The target is a transcriptional regulator from an unclassified Streptomyces, or possibly one domain of it. The site combines loops with a helical stretch, and the binder is a nanobody.

Target sequence: MPEHRPGRALATDEPGRIPALVSSCRLRLARLLAEMIPGARTLYVTLRGPAGAWPNPHGTAHDAAGRRIPLSRLQARTAARWTLRAFPEADWDQDHTFELRTGLLLRTPAPQAIASGGR

Starting nanobody: QVQLQESGGGLVQAGGSLRLSCAKSGRTSGILAMGWFRQAPGKEREFVAAIRWKSGIANYADSVKGRFTILRDKGMNTAYLQMNSLEPEDTAVYYCAALGWDPDTGDLAVFWGQGTQVTVSS

Predicted structure:
């Protein structure tokens, strides 16, 4: 395939290729996450830790019915880290939901949780 | 890779103030947050404060809320921890930390400073 250029810095004279490449990488990640987390349809991703704690990437998976799929601490952290890396342009001061069927990242309003009465 | 250089520690009387600085250098793109942890003798390292690099949103451990303020200057690639109303229990080695992308591996990592001693005498 002539459009494959490994190790090359991207030229700006082919704008259509850049969006397609980004979409392909994100779709591959979505597929990998769906295989790693059987039944998952969405991954909620946040840099918010518990109130009064160091910011850590954390992921929460849900199935097609919206039920939470339990993740190990390692799975939750790894899934979140990969998603952040795949979407460097996203505003990670906000939480996001990664749709694993489409590879799309949607902004998700932060929960109104108050761990110790602060905001 | 990113490097963190800490300064500002020292000896201070209870009720006094100190300001810690942490300058990042090297490959500094992709830093998502900076902050401090501290470790007193015989205790585990504990979180003190963090600031989101882009927005400047800060959060604090309960034990330092209202006394410590974390700030960042994006142009100087530096975070600051203003410590007021210091108490003897604040005595610890303070470690700067940065959450960001490791340019060599491409992975998200925490980068640590060497630590600076803060001693609060009564």
């Amino acid at each position: 395939m002539p459009e494959h250029r490994p190790g090359r810095a991207l030229a700006t004279d082919e704008p259509g290729r850049i969006p397609a490449l980004v979409s392909s990488c994100r779709l591959r990640l979505a597929r990998l996450l769906a295989e790693m987390i059987p039944g998952a349809r969405t991954l909620y991703v946040t840099l918010r830790g518990p109130a009064g704690a160091w910011p850590n990437p954390h992921g929460t998976a849900h199935d097609a019915a919206g039920r939470r799929i339990p993740l190990s601490r390692l799975q939750a952290r790894t899934a979140a880290r990969w998603t952040l890396r795949a979407f460097p342009e996203a505003d990670w001061d906000q939480d996001h939901t990664f749709e694993l069927r489409t590879g799309l990242l949607l902004r998700t309003p932060a929960p109104q949780a108050i761990a110790s009465g602060g905001r | 890779q990113v490097q963190l250089q800490e300064s500002g520690g020292g000896l201070v009387q209870a009720g006094g103030s100190l300001r810690l600085s942490c300058a990042k250098s090297g490959r500094t793109s992709g830093i998502l947050a900076m902050g401090w942890f501290r470790q007193a003798p015989g205790k585990e390292r504990e979180f003190v404060a963090a600031i989101r690099w882009k927005s400047g949103i800060a959060n604090y451990a309960d034990s330092v809320k209202g006394r410590f303020t974390i700030l960042r200057d994006k142009g100087m690639n530096t975070a600051y921890l203003q410590m007021n109303s210091l108490e003897p229990e604040d005595t610890a080695v303070y470690y700067c930390a940065a959450l960001g992308w490791d340019p060599d591996t491409g992975d998200l990592a925490v980068f640590w400073g060497q630590g600076t001693q803060v001693t609060v005498s009564s």

Numbering is sequential along each chain, with no antibody scheme. Structures and outcomes alike are computed rather than measured, each variant being judged by its predicted interface.

The first variant puts glycine in place of the binder's Leu99, a CDR3 residue that lies against target Trp54. It ranks far lower than the start, which remains the running best. The model cannot place this binder reliably, perhaps because glycine removes hydrophobic support for the tryptophan ring.

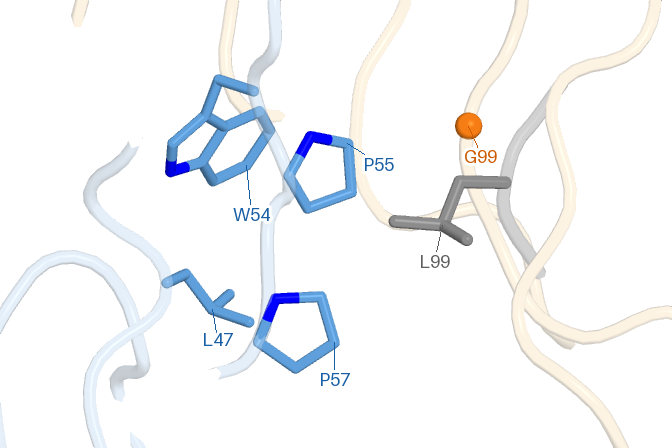
Glycine in place of Leu99 near target Trp54 and Pro55, with the old side chain gray, the new residue orange and target residues blue. The close-ups each come from a single predicted structure, whose polar contacts are dashed; only those that persist from model to model count as bonds in the text.

Lysine in place of Arg52 alters a CDR2 residue that touches target Leu47 and forms a salt bridge with target Asp93. The ranking hardly moves, and arginine stays. Lysine still meets Asp93 but without the bridge, suggesting that this charge pair is dispensable.

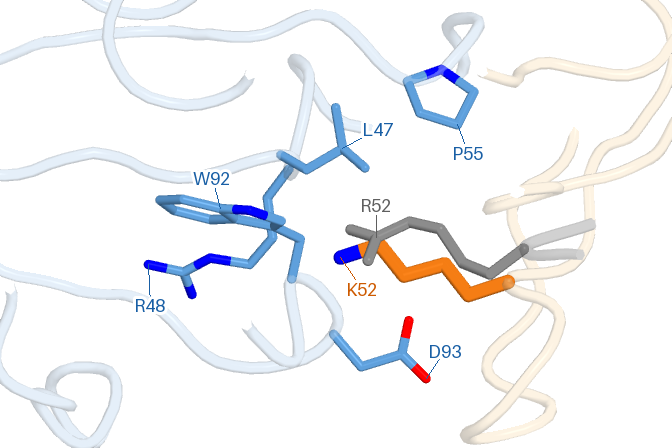
Lysine in place of Arg52, near target Leu47 and Asp93.

The next variant has tyrosine in place of Ala50, which rests on target Trp54 and Pro55, and tryptophan in place of Asn59, which hydrogen-bonds to the backbone of target Ala53. It comes out far behind in the prediction and is dropped. No dependable complex emerges. Two large rings may crowd this part of CDR2, though neither can be blamed alone.

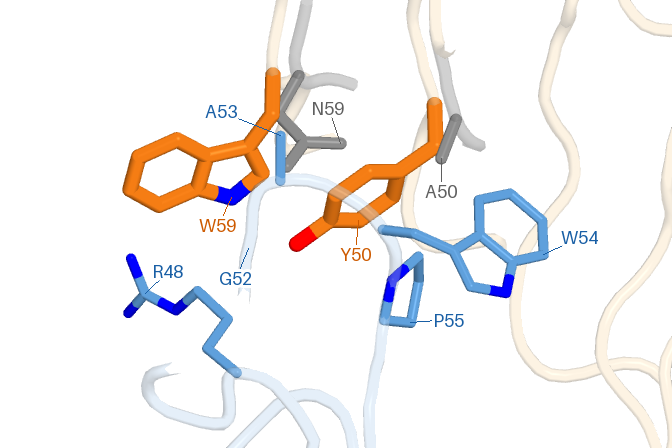
Tyrosine in place of Ala50 and tryptophan in place of Asn59, near target Ala53, Trp54 and Pro55.

Tyrosine in place of Arg52 again changes the partner of target Leu47 and Asp93. This variant ranks higher and becomes the running best. The tyrosine lies against target Leu47, Arg48 and Pro55 and hydrogen-bonds to the Leu47 backbone, while binder Lys54 gains a backbone hydrogen bond to Asp93. A broad ring probably suits this surface better than a flexible, charged chain.

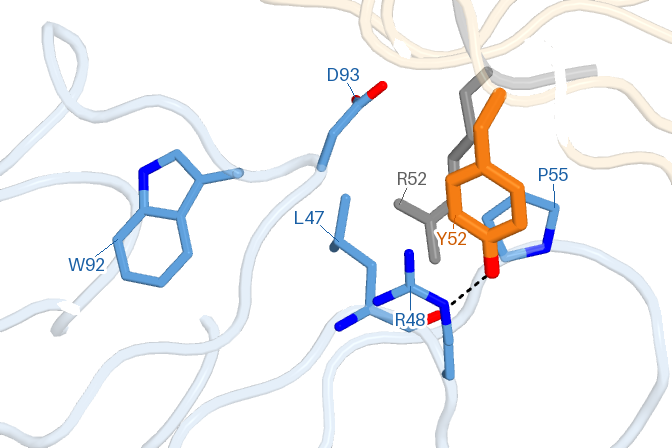
Tyrosine in place of Arg52, near target Leu47, Arg48 and Pro55.

Tyrosine then goes in place of Asn59, which touches target Ala53 and hydrogen-bonds to its backbone. By the model, the variant is less likely to bind, so asparagine is kept. The hydrogen bond survives, but the packing moves to target Pro55, and binder Trp101 loses contact with target Pro88. The bulkier residue may disturb the fit elsewhere.

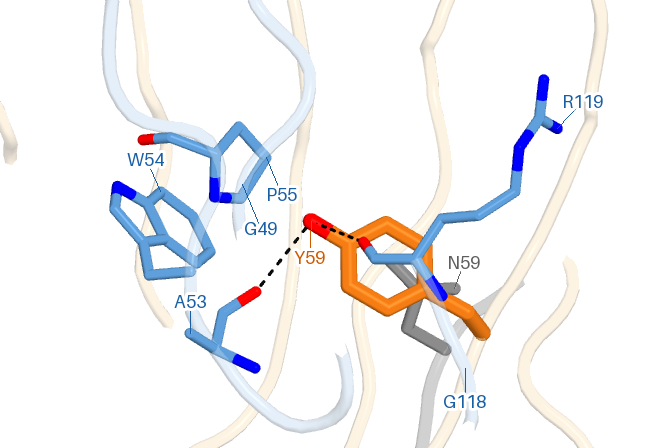
Tyrosine in place of Asn59, near target Ala53 and Pro55.

In CDR3, valine is tried in place of Asp107, the salt-bridge partner of target Arg85. It ranks lower and is set aside. Valine only grazes target Arg81, apparently giving up the charge pair for little in return.

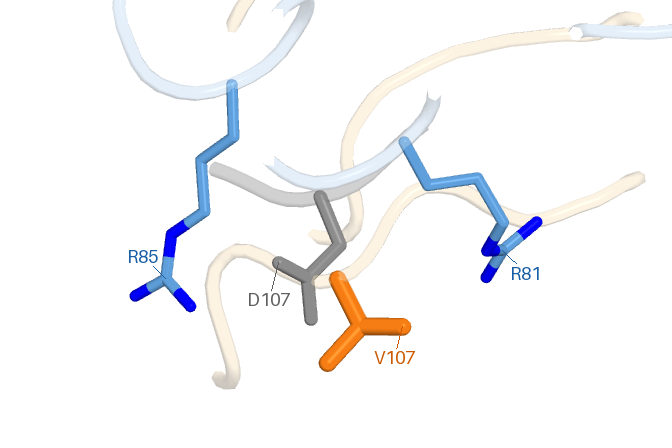
Valine in place of Asp107, near target Arg81 and Arg85.

Phenylalanine in place of Asp107 replaces that same partner of target Arg85. It comes out ahead in the prediction and joins Tyr52 in the running best. The ring lies along target Arg81, Trp82 and Arg85, a helical surface that valine seems too short to cover. That gain appears to outweigh losing binder Leu32's contact with target Leu47, along with Lys54's backbone hydrogen bond and Ser55's packing at target Asp93.

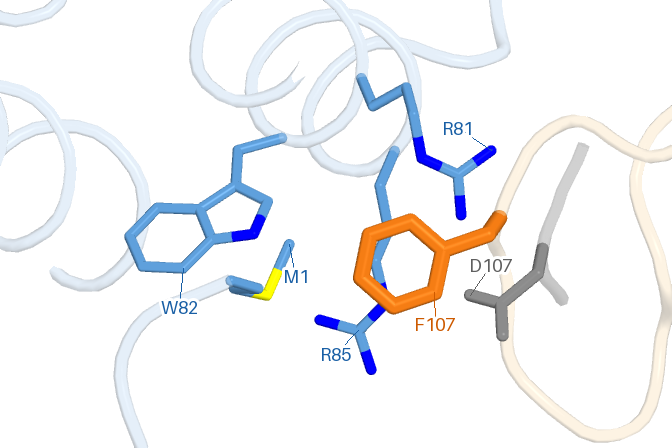
Phenylalanine in place of Asp107, near target Arg81, Trp82 and Arg85.

Aspartate in place of Gly106, which only brushes target Arg85, is paired with valine in place of Phe107, the ring on target Arg81, Trp82 and Arg85. The pair ranks far lower, and neither is retained. Asp106 forms a salt bridge with Arg85, but Val107 has no lasting contact and the binder shifts. Despite some new contacts elsewhere, binder Lys54 loses its bridge to target Asp91, and Leu99 leaves target Trp54 and Pro55. Losing the ring plausibly contributes, but the two effects cannot be separated.

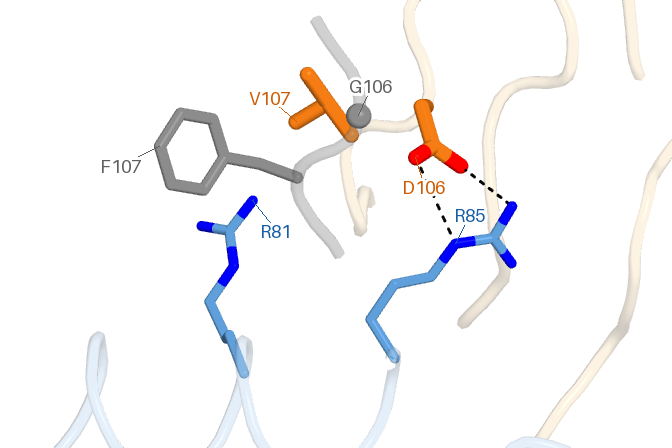
Aspartate in place of Gly106 and valine in place of Phe107 near target Arg81 and Arg85, with the old binder laid onto the new pose.

Lysine in place of Arg27 changes a CDR1 residue with no consistent target contact. The prediction is level with the running best, which stands. Lysine also stays clear of the target, which probably explains the tie.

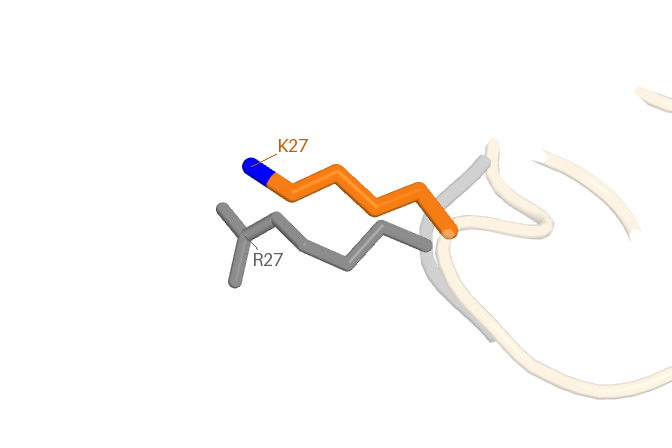
Lysine in place of Arg27, with no target residue close enough to draw.

Another variant has arginine in place of Tyr52, now resting on target Leu47 and Pro55, and proline in place of Gly106, at the edge of target Arg85. The model finds it far less likely to bind, and it is discarded. Arg52 recovers its bridge to target Asp93 and hydrogen-bonds to the backbone of target Trp92, while Pro106 makes a backbone hydrogen bond to Arg85. However, binder residues 52 and 99 lose Pro55, Phe107 loses target Trp82, and Thr105 loses its backbone bond to Arg85. The polar gains seem not to cover these losses, whichever substitution causes them.

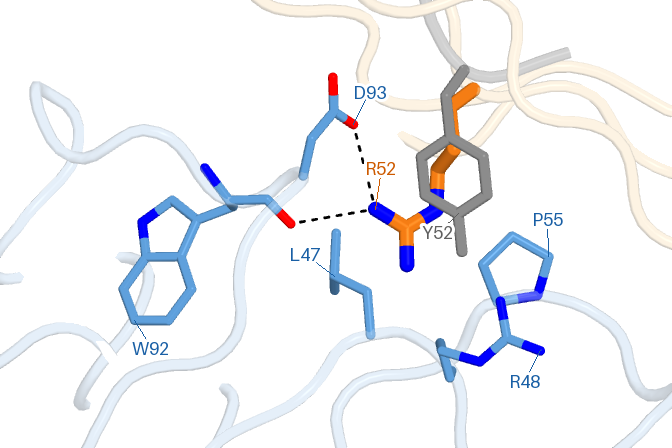
Arginine in place of Tyr52, near target Leu47, Trp92 and Asp93.

Tryptophan in place of Tyr52, the ring on target Leu47 and Pro55, comes with phenylalanine in place of Trp101, which touches target Leu84, Pro88 and Trp92 and hydrogen-bonds to the Leu84 backbone. Together they rank higher, and both enter the running best. Trp52 adds contact with target Arg48, Phe101 keeps the same neighbors without the hydrogen bond, and binder Leu108 reaches Leu47. Improved packing is a plausible reason, though neither substitution is tested alone.

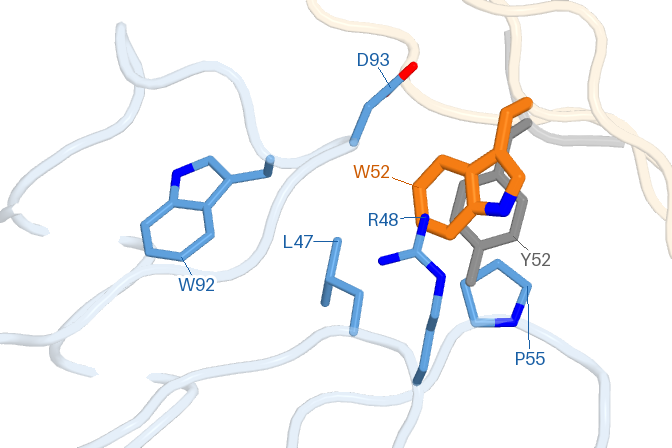
Tryptophan in place of Tyr52, near target Leu47, Arg48 and Pro55.

Phenylalanine in place of Leu99 enlarges a side chain that meets target Trp54 and Pro55. The variant comes out behind in the prediction, so leucine remains. The ring also reaches target Leu47 and Pro57, while binder Leu108 trades Leu47 for target Pro57 and Arg81. The added contacts do not explain the decline, though crowding is possible.

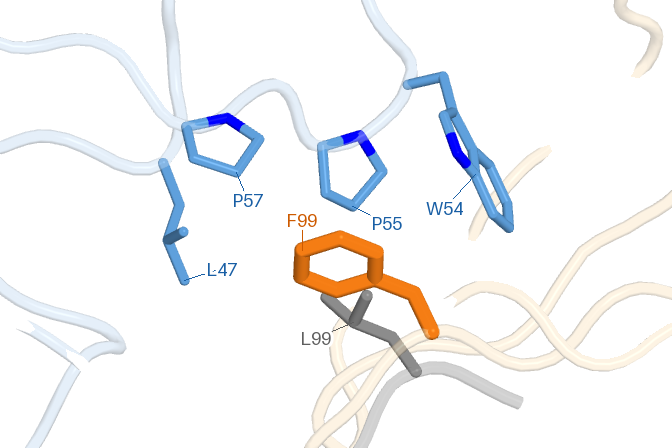
Phenylalanine in place of Leu99, near target Leu47, Trp54, Pro55 and Pro57.

Glutamine goes in place of Gly35, a CDR1 residue in faint contact with target Trp54. It ranks far lower and is not kept. The model settles on no convincing arrangement, perhaps because the side chain fills space that Trp54 needs.

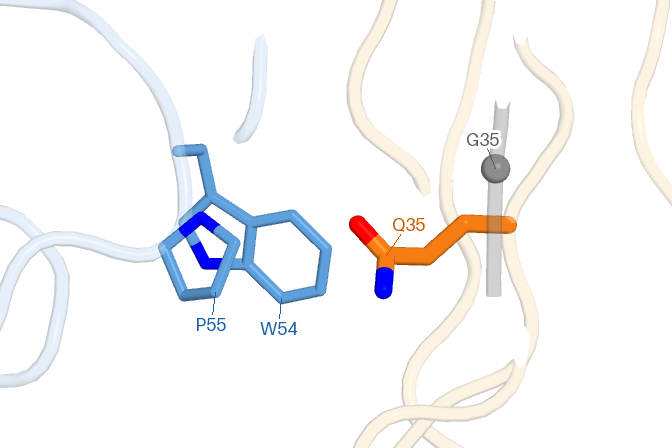
Glutamine in place of Gly35, near target Trp54 and Pro55.

Asparagine in place of Val110 changes another neighbor of target Trp54. The two designs rank about equally, and valine stays. Asparagine hydrogen-bonds to Trp54, which may offset the lost nonpolar contact.

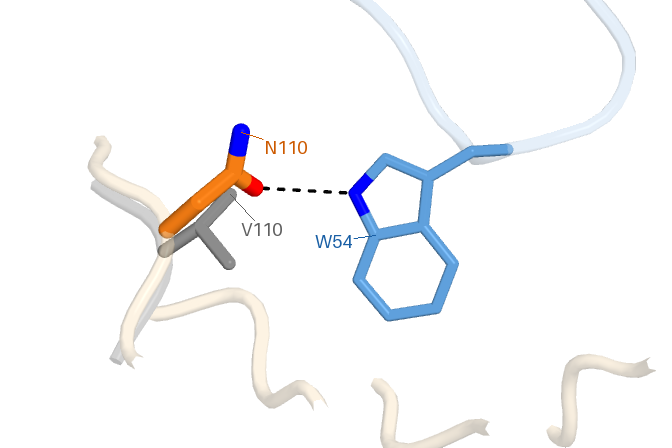
Asparagine in place of Val110, beside target Trp54.

Lysine is tried in place of Ala50, which now leans on target Trp54. Predicted binding is essentially unchanged, so the running best keeps alanine. Lysine touches target Trp54 and Pro55 and hydrogen-bonds to the target's Ala53 backbone, while binder Asn59 loses its own bond there. With some packing gained nearby, this looks like a roughly even exchange.

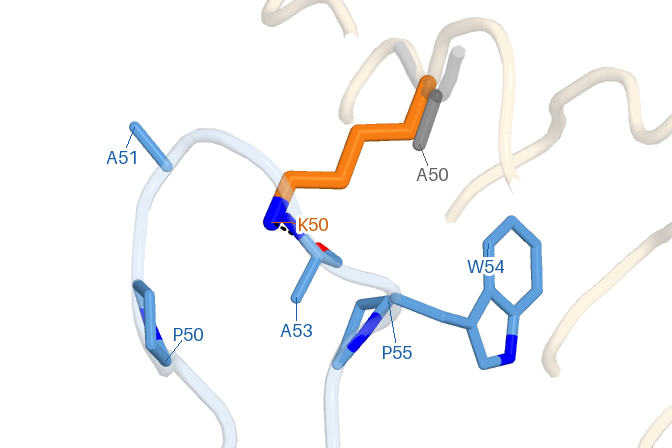
Lysine in place of Ala50, near target Ala53, Trp54 and Pro55.

Tryptophan in place of Phe107 enlarges the ring on target Arg81, Trp82 and Arg85. It comes out about even, and phenylalanine is retained. Tryptophan covers the same residues, while binder Leu108 loses target Leu47, so the extra size seems to add nothing.

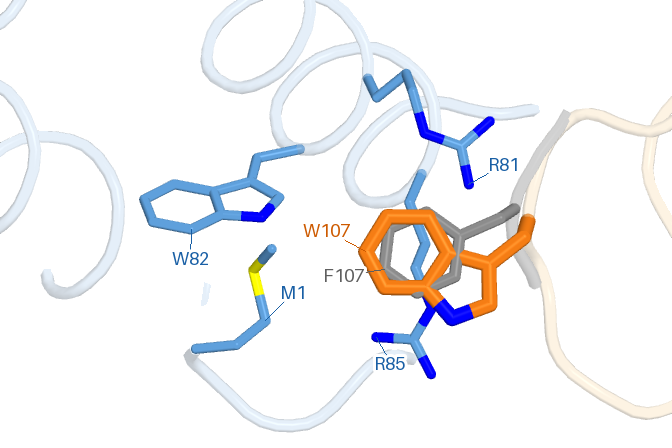
Tryptophan in place of Phe107, near target Arg81, Trp82 and Arg85.

The overall best has tryptophan in place of Arg52 and phenylalanine in place of both Trp101 and Asp107. It ranks far higher than the start, with a confidently predicted interface.

Final nanobody: QVQLQESGGGLVQAGGSLRLSCAKSGRTSGILAMGWFRQAPGKEREFVAAIWWKSGIANYADSVKGRFTILRDKGMNTAYLQMNSLEPEDTAVYYCAALGFDPDTGFLAVFWGQGTQVTVSS

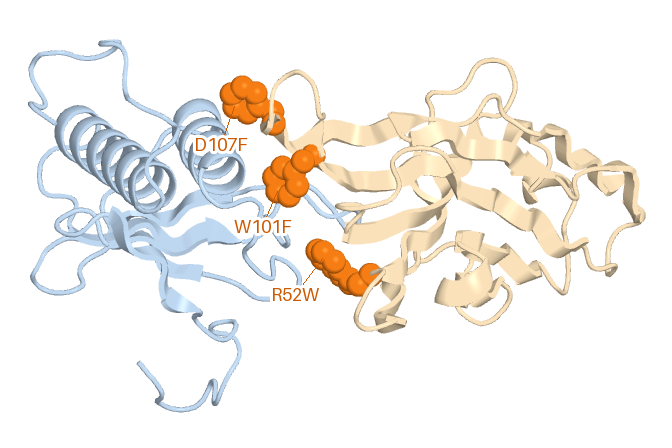
The whole final complex, with the target pale blue, the binder pale orange and the side chains that differ from the start as orange spheres.

The predictions favor a binder that cradles target Trp54 in nonpolar residues, here Phe37, Phe47, Ala50, Ala97, Leu99 and Val110, with Gly35 leaving room. They favor aromatic rings at binder position 52, against target Leu47, Arg48 and Pro55, and at 107, against target Arg81, Trp82 and Arg85. A ring at 101 covers target Leu84, Pro88 and Trp92. Binder Lys54, Ser55, Asn59 and Thr105 supply polar links to target Asp91, Asp93, Ala53 and Arg85, respectively.

In the binder, the model tolerates lysine at 50, tryptophan at 107 and asparagine at 110. It disfavors glutamine at 35, glycine or phenylalanine at 99, valine at 107, tyrosine at 59, and large rings at 50 and 59 together. At both 52 and 107, it prefers a well-seated ring to the salt bridge that the nearby target charge invites.